# Substitutions in a minibinder against a nuclear transport factor 2 family protein

The target was a nuclear transport factor 2 family protein from Pseudomonadota.

Target sequence: MKPFRTPVPRRAALRAALAAAALALAGCAGLQPLTTEQIVGQRAEARWDELIKGDFEKAWAYTQPGFRAIVKSGDYRKRFGSGQWLGAQIHQVKCQAERCTVSVRLTSRILAPKFAGQDIVGYVEETWVREDGQWWYYQAL

Starting minibinder sequence: MKIDLELTIYKKGGLLWFDFRVISEDGSFRFEFSLPNLNDADPESPDNKRIERIFRKAMRKLRKVKDGKQATKVMPNLIGDLSNA

Predicted starting complex, target first:
């Protein structure tokens, strides 16, 4: 370090490094794509919105290709009970490279007056898988 | 999969309460709620016996589920049956 000196003072080199770092951070923030968790969470929420509306054909379209090749959209309704969820909120998404676990907060209501219209809240986990460049809801056959 | 299922029926504040809890050991689903019967506090009445049978039917089905997907089918049926009770 000492021998004979560089004409560039450390303050100038440090400022250049900080300026480059600041530009990189601003560039990254301005161009930041959605994370995998955000992508999967949005798709999971969209699928639940279709289930709540009773549009089982649109919900079916979120299932993985292998399921859709075997179970037709018109038959998907048969996999669900007669009761209804009133709401679904994505609680948590944890992703690995090819698989995400999605925790969904489900809400419903018991409508009988004797129960004071009690709200029901529960949590279920779902699996989403990456296949053919897309994230799909994993539906077991 | 191991499932922790509990129905507790008790009197509180002049009402009969049904506390229901289903929790899977692997964390794949959890439902927990309490219902008072505003109309009838007698646990031996036909109305409250019918409500208990609705819960017990759902519990039998929940003991057989393999994942949260199957549980999400049973729970809406329970909610519908209670709504018609």
């Amino acid at each position: 370090m000492k021998p004979f000196r560089t004409p560039v003072p450390r303050r100038a080199a440090l400022r250049a490094a900080l300026a480059a770092a600041a530009l990189a951070l601003a560039g990254c923030a301005g161009l930041q794509p959605l994370t995998t968790e955000q992508i999967v969470g949005q798709r999971a929420e969209a699928r639940w919105d279709e289930l709540i509306k009773g549009d089982f054909e649109k919900a079916w379209a979120y299932t993985q290709p292998g399921f859709r090749a075997i179970v037709k959209s018109g038959d998907y309704r048969k996999r669900f009970g007669s009761g209804q969820w009133l709401g679904a909120q994505i609680h948590q998404v944890k992703c690995q490279a090819e698989r995400c676990t999605v925790s969904v907060r489900l809400t419903s209501r018991i409508l009988a007056p004797k129960f004071a219209g009690q709200d029901i809240v529960g949590y279920v986990e779902e699996t989403w898988v990456r296949e053919d460049g897309q994230w799909w809801y994993y539906q077991a056959l | 999969m191991k499932i922790d299922l509990e129905l507790t029926i008790y009197k509180k504040g002049g009402l009969l309460w049904f506390d229901f809890r289903v929790i899977s050991e692997d964390g794949s689903f959890r439902f927990e709620f309490s219902l008072p019967n505003l109309n009838d506090a007698d646990p031996e009445s036909p109305d409250n016996k019918r409500i208990e049978r609705i819960f017990r039917k759902a519990m039998r089905k929940l003991r057989k589920v393999k994942d949260g997907k199957q549980a999400t089918k049973v729970m809406p049926n329970l909610i519908g049956d209670l709504s018609n009770a």

Nothing here rests on a binding measurement; every structure and every effect is a prediction.

## Step 1: E32→D and L35→R

We began in the binder's third strand with E32→D and L35→R, a pair predicted to bind far worse than the starting design, which remained our reference. Binder L35 had rested against target I110, F115 and Q118, while binder E32 only grazed target V121. The variant could not be placed reliably, so its contacts were unknown. A charged arginine in a largely hydrophobic patch was the likelier problem, although the substitutions were not tested separately.

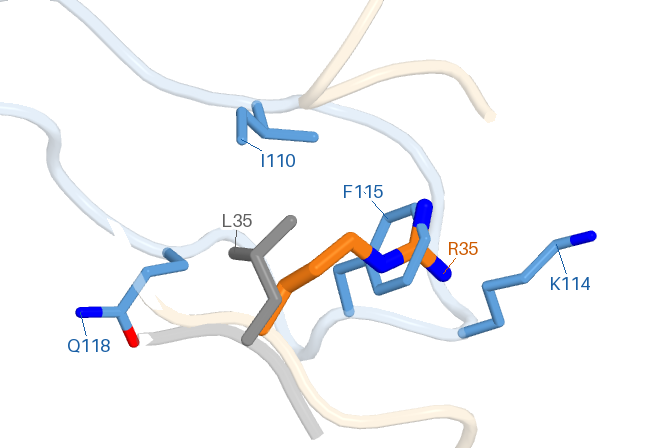
Binder L35→R laid onto the reference pose near target I110, K114, F115 and Q118, with the old side chain gray, the new one orange and target residues blue. In every panel, a dashed line is a polar contact in that particular model; the discussion ignores those that don't recur across predictions.

## Step 2: G68→N and T72→L

In the binder's second helix, G68→N and T72→L were together predicted to stabilize the complex, and this variant became the reference. Binder G68 had lacked a consistent partner; N68 lay against target V124 and hydrogen-bonded to the backbone of E125. Binder T72 had touched target W85 and V124, and L72 reached W48 and L106 as well.

Nearby, binder F31 traded target V124 for L106 and I120, binder S28 settled against target E125, and binder I79 lost target S108. Either a better-filled hydrophobic pocket or the new hydrogen bond could have contributed, so the credit belonged to the pair.

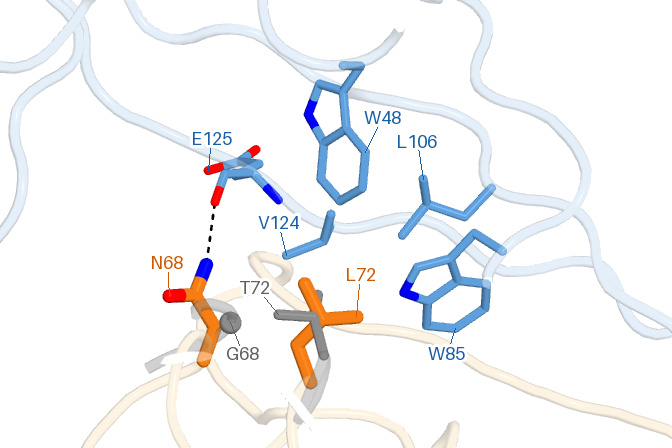
Binder T72→L and G68→N with target W48, W85, L106, V124 and E125.

## Step 3: K73→E

Reversing a charge in the same helix, K73→E, left predicted binding about the same, and the reference stood. Binder K73 had hydrogen-bonded to the backbone of target K78 and leaned on R79 and F80, whereas glutamate merely brushed R79. Those lysine contacts apparently added little, a reminder that a visible interaction need not be an important one.

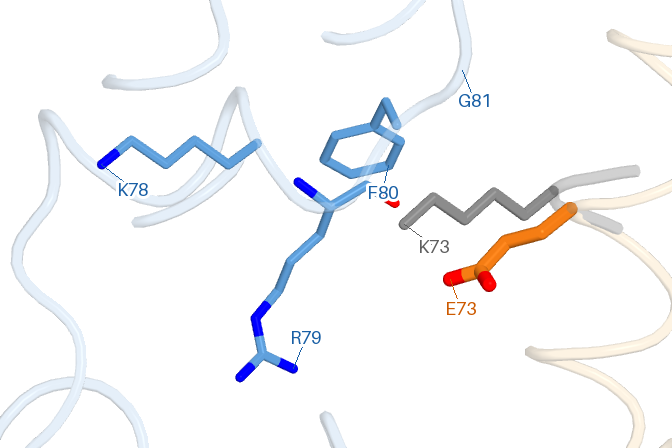
Binder K73→E beside target K78, R79, F80 and G81.

## Step 4: K69→R and L72→I

The calculation disfavored K69→R with L72→I, both in the second helix, and neither was kept. Binder K69 had hydrogen-bonded to the backbone of target Y138; arginine gave up that bond and lay against A140. Isoleucine at binder position 72 met the same target residues as leucine, W48, W85, L106 and V124, and binder I79 regained target S108.

The lost hydrogen bond may have mattered. So may isoleucine's branching next to the backbone, which generally suits a helix less well, but this step could not separate the two.

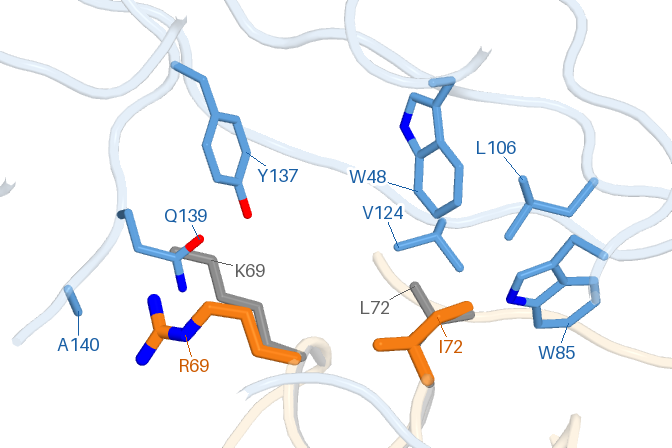
Binder L72→I and K69→R with target W48, W85, L106, V124, Y137, Q139 and A140.

## Step 5: L72→F

With L72→F alone, the design was predicted to bind worse, so leucine stayed. Phenylalanine still reached target W48, W85, L106 and V124, but its neighbors adjusted: binder F31 switched from target L106 to V124, and binder N68 lost its contact with that valine. The rigid ring probably fitted this pocket less comfortably than leucine and disturbed the surrounding packing.

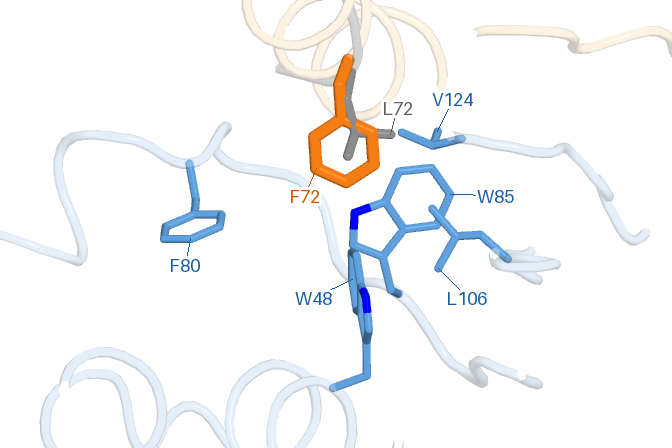
Binder L72→F among target W48, F80, W85, L106 and V124.

## Step 6: R30→K

Back in the third strand, R30→K made no appreciable difference to predicted binding and was not adopted. Both residues hydrogen-bonded to target Y123, backbone to backbone. Such strand pairing does not directly use the side chain, which plausibly explained the tolerance.

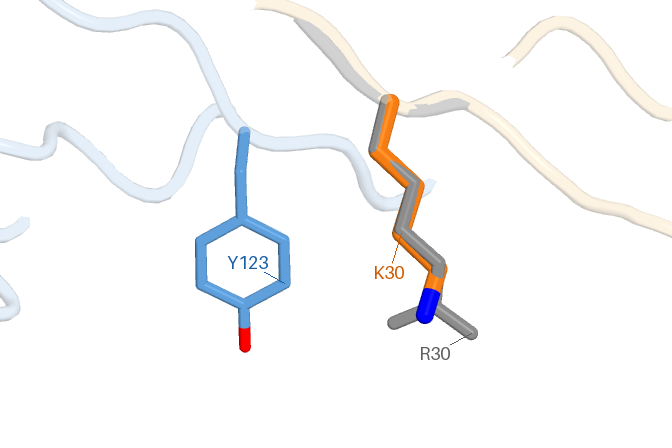
Binder R30→K next to target Y123.

## Step 7: K69→Q

The second-helix substitution K69→Q was favored by the calculation and joined N68 and L72 in the reference. Glutamine preserved lysine's hydrogen bond to the backbone of target Y138. It also formed bonds with target Y137, Q139 and the backbone of A140, and nestled against Q139.

Lysine's amino group can only donate hydrogen bonds, whereas an amide can both donate and accept. That versatility seemed well suited to this polar stretch of the target.

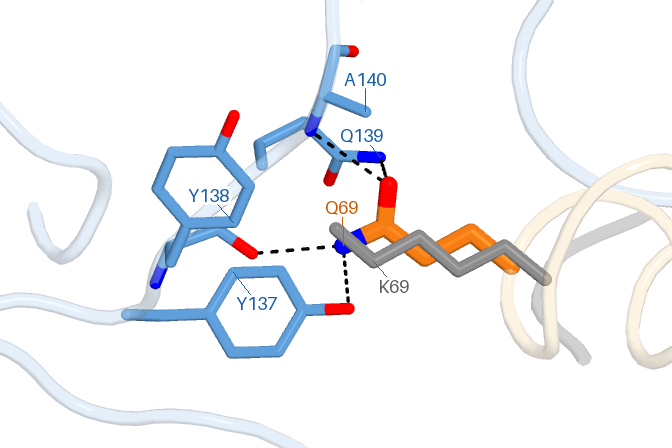
Binder K69→Q with target Y137, Y138, Q139 and A140.

## Step 8: N39→D

In a binder loop, N39→D was essentially neutral in the calculation, leaving the reference unchanged. Asparagine and aspartate each sat against target K114. We might have expected the negative charge to be rewarded beside a lysine, but no new salt bridge appeared.

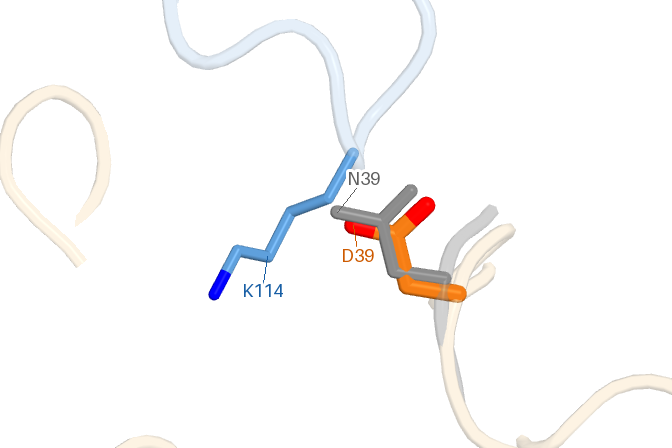
Binder N39→D beside target K114.

## Step 9: S34→G

Predicted binding hardly moved with S34→G in the third strand, and serine was retained. Either residue made only glancing contact with target Q118, so there was probably little to lose. Elsewhere, binder L82 parted from target F115 without evident cost.

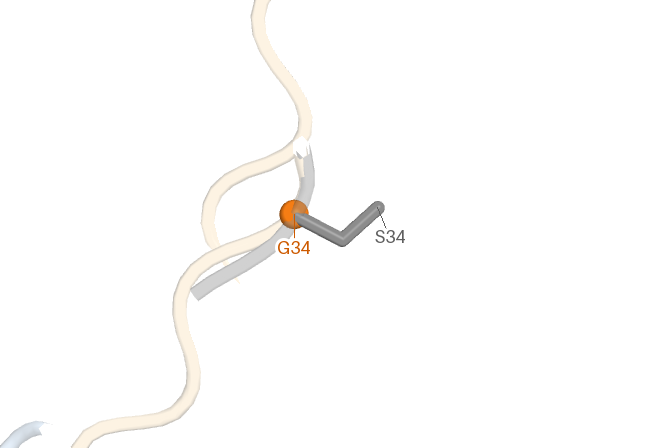
Binder S34→G, with no target residue near enough to be drawn.

## Step 10: F29→W and L82→Y

Combining F29→W in the third strand with L82→Y in the second helix was predicted to destabilize the complex greatly, and both were dropped. Tryptophan maintained phenylalanine's contact with target V124. Binder L82 had touched target I110 and F115, but tyrosine held only I110. Binder F31 also lost target L106, and binder S83 lost its hydrogen bond to the backbone of target L111, although binder P36 gained target Q118.

The added bulk may have strained the fit, with neither substitution singled out. Losing F115 seemed an insufficient explanation, since that contact had vanished harmlessly in the previous step.

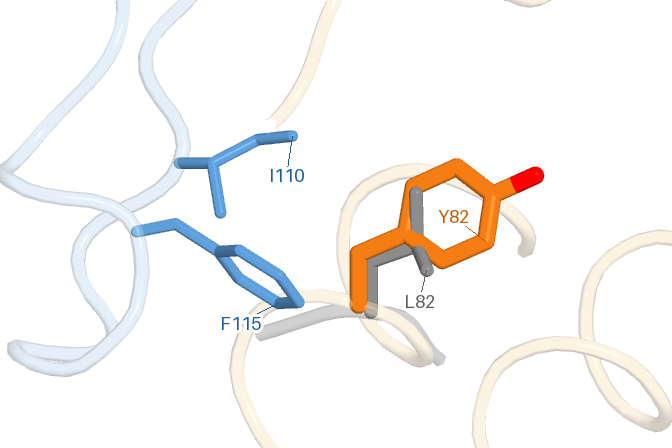
Binder L82→Y with target I110 and F115.

## Step 11: R30→F and N68→I

The variant carrying R30→F in the third strand and N68→I in the second helix was predicted to bind worse, and the reference held. Binder F30 preserved the backbone pairing with target Y123. Binder I68 touched target E125 but lacked asparagine's hydrogen bond to that residue's backbone and its contact with V124. Target V124 also lost binder L72 while gaining binder F31. These changes pointed toward position 68, although a cost from the new phenylalanine could not be excluded.

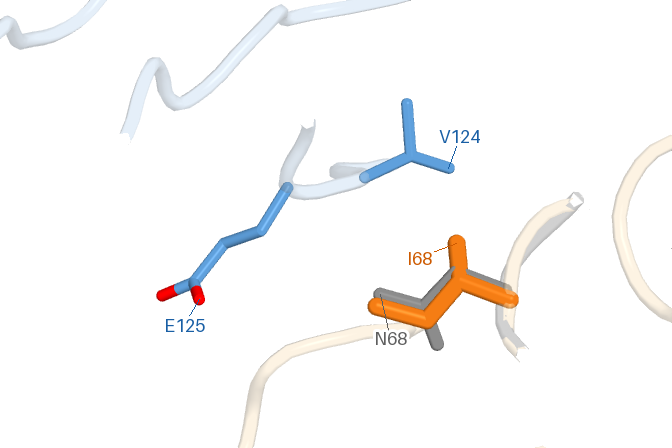
Binder N68→I with target V124 and E125.

## Step 12: L38→Q

The calculation was indifferent to the loop substitution L38→Q, which was not carried forward. Like leucine, glutamine lay against target K114 and A116 and formed a main-chain hydrogen bond with K114. A hydrophobic side chain was apparently unnecessary here.

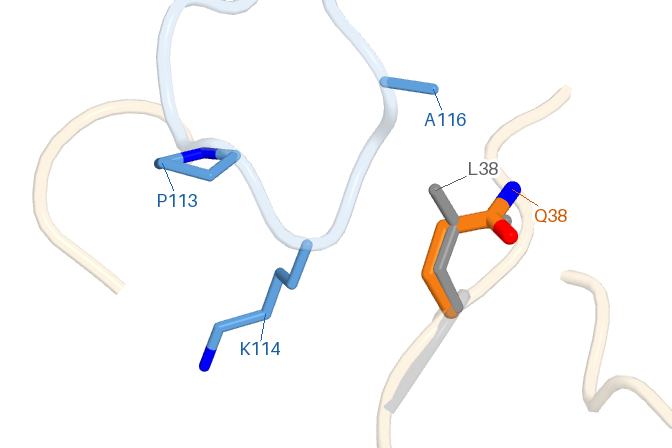
Binder L38→Q near target P113, K114 and A116.

## Step 13: L72→A

Returning to the second helix, L72→A was strongly disfavored by the calculation, and leucine remained. In the current reference, binder L72 contacted target W48 and V124; alanine scarcely reached W85 and V124. Binder F31 and Q69 gained packing against target V124 and Y137, respectively, while binder P76 lost target G81.

A methyl group probably left the hydrophobic pocket underfilled. Taken with the phenylalanine result, this suggested a preference for intermediate size, with leucine's shape a good match.

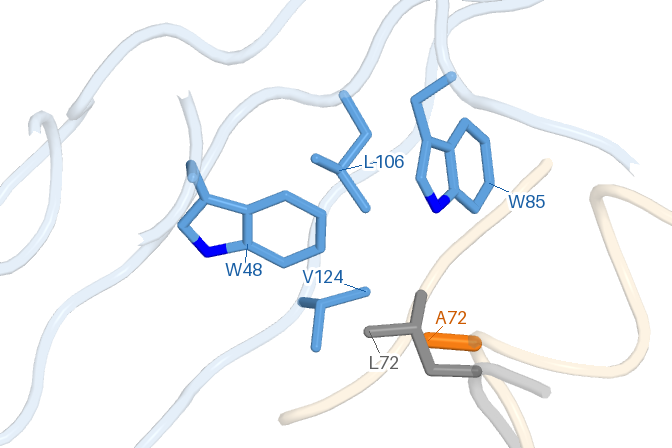
Binder L72→A among target W48, W85, L106 and V124.

## Step 14: Q69→M

One helical turn away, Q69→M gave a design predicted to bind far worse, so glutamine was kept. Its hydrogen bonds to target Y137, Q139 and the backbones of Y138 and A140 disappeared. Methionine found no lasting partner, and the binder shifted on the target. Because the two side chains are similar in size, the result suggested that the polar amide was what mattered.

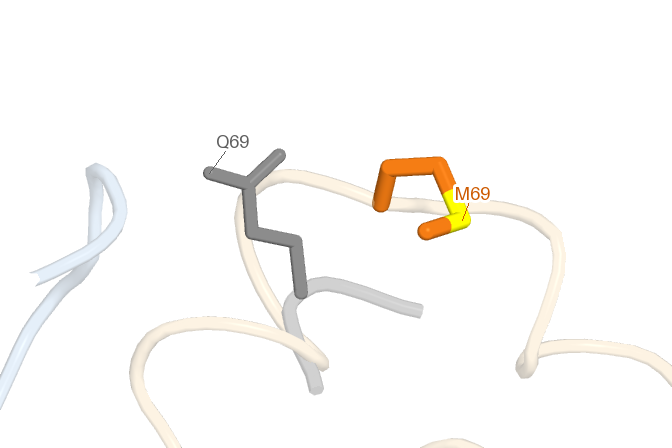
Binder Q69→M, with the old binder laid onto the new pose and no target residue near enough to be drawn.

## Step 15: K73→R

The conservative K73→R was predicted neither to stabilize nor to destabilize the complex appreciably, and the reference was unchanged. Lysine had bonded to the backbone of target K78 and touched F80; arginine instead bonded to the backbone of R79 and rested against that residue. The backbone of binder S34 also gained a hydrogen bond to target Q118. As with glutamate earlier, position 73 changed its contacts with little consequence.

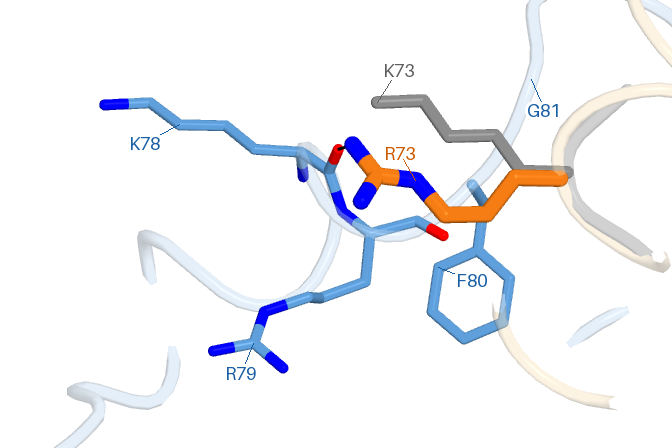
Binder K73→R beside target K78, R79, F80 and G81.

## Step 16: I79→F

Farther along the second helix, I79→F was heavily disfavored by the calculation and set aside. Binder I79 had been tucked against target W85, S108 and I120. With phenylalanine, no dependable arrangement of the complex emerged. The ring may have been too large for the space, but there were no trustworthy new contacts to confirm that.

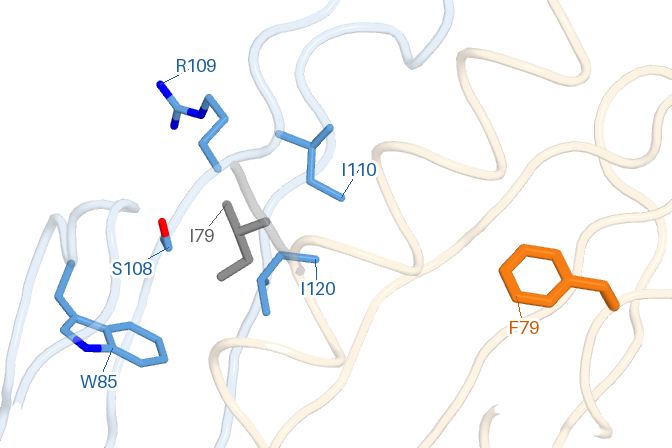
Binder I79→F laid onto the reference pose near target W85, S108, R109, I110 and I120.

## Step 17: R30→K

When R30→K came up again, now in a binder carrying Q69, predicted binding was once more about the same, and arginine stayed. The main-chain hydrogen bond to target Y123 persisted, supporting the idea that this position worked chiefly through its backbone.

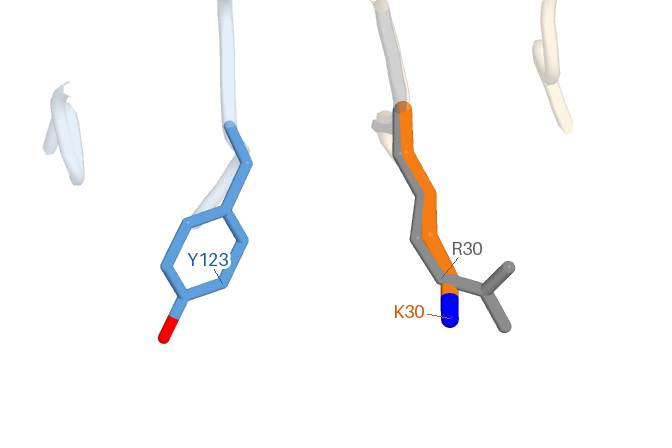
Binder R30→K with target Y123.

## Step 18: N39→W and R50→Q

Together, N39→W in the loop and R50→Q in the first helix left predicted binding level with the reference, and neither was adopted. Tryptophan retained asparagine's contact with target K114 and added P113. Binder R50 had placed a positive charge near target K114, whereas glutamine had no persistent target contact. More packing and less repulsion might both have been expected to help, so the contacts did not explain the flat result.

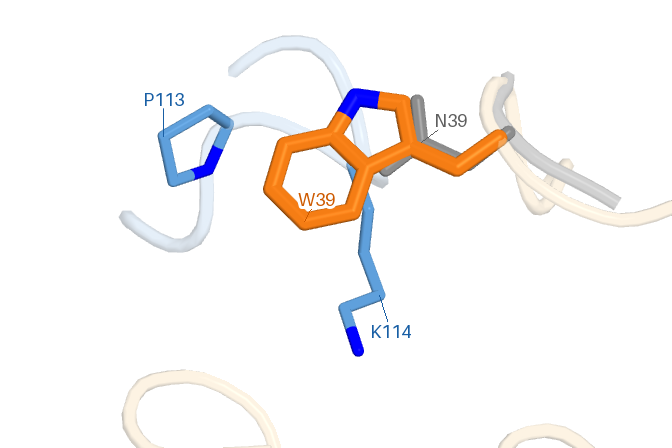
Binder N39→W beside target P113 and K114.

## The design with G68→N, K69→Q and T72→L

The best design overall was the reference established in step 7. It carried G68→N, K69→Q and T72→L, all in the second helix, and was predicted to bind far better than the start, with a confidently modelled interface.

Final sequence: MKIDLELTIYKKGGLLWFDFRVISEDGSFRFEFSLPNLNDADPESPDNKRIERIFRKAMRKLRKVKDNQQALKVMPNLIGDLSNA

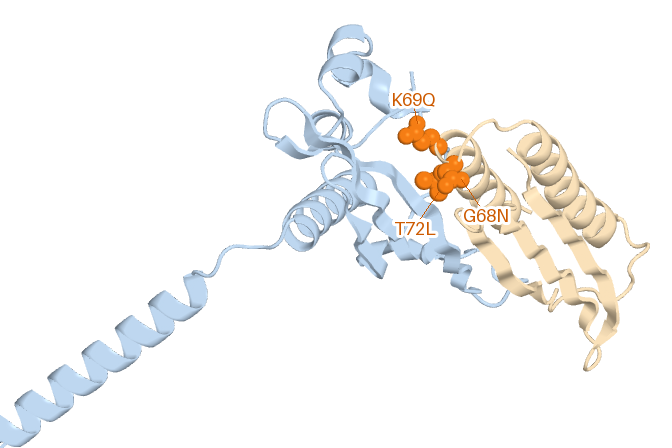
The whole final complex, with the target pale blue, the binder pale orange and the substituted binder side chains N68, Q69 and L72 as orange spheres.

What, then, did this target want from a binder? The predictions favored a strand and a helix working together. Binder S28 and R30 paired through their backbones with target E125 and Y123. Binder F29, F31, F33 and L35 in the strand, with L72, M75, P76, I79 and L82 in the helix, covered a hydrophobic surface that included target W48, W85, L106, I110, F115, I120 and V124.

The clearest predicted preferences on the binder were for a medium-sized aliphatic leucine at 72, a glutamine at 69 able to hydrogen-bond along target Y137 to A140, and isoleucine over phenylalanine at 79. Support for a polar asparagine at 68 and a hydrophobic leucine at 35 came only from paired substitutions. Binder positions 34, 38, 39, 50 and 73 tolerated what was tried without benefit, as did position 30 with lysine.

The predictions argued against shrinking binder position 72 to alanine, placing phenylalanine at 72 or 79, or making 69 nonpolar and, less certainly, against a charge at 35 or extra bulk at 29 and 82. They favored hydrophobic side chains sized to their pockets, bordered by amides within reach of the target's backbone.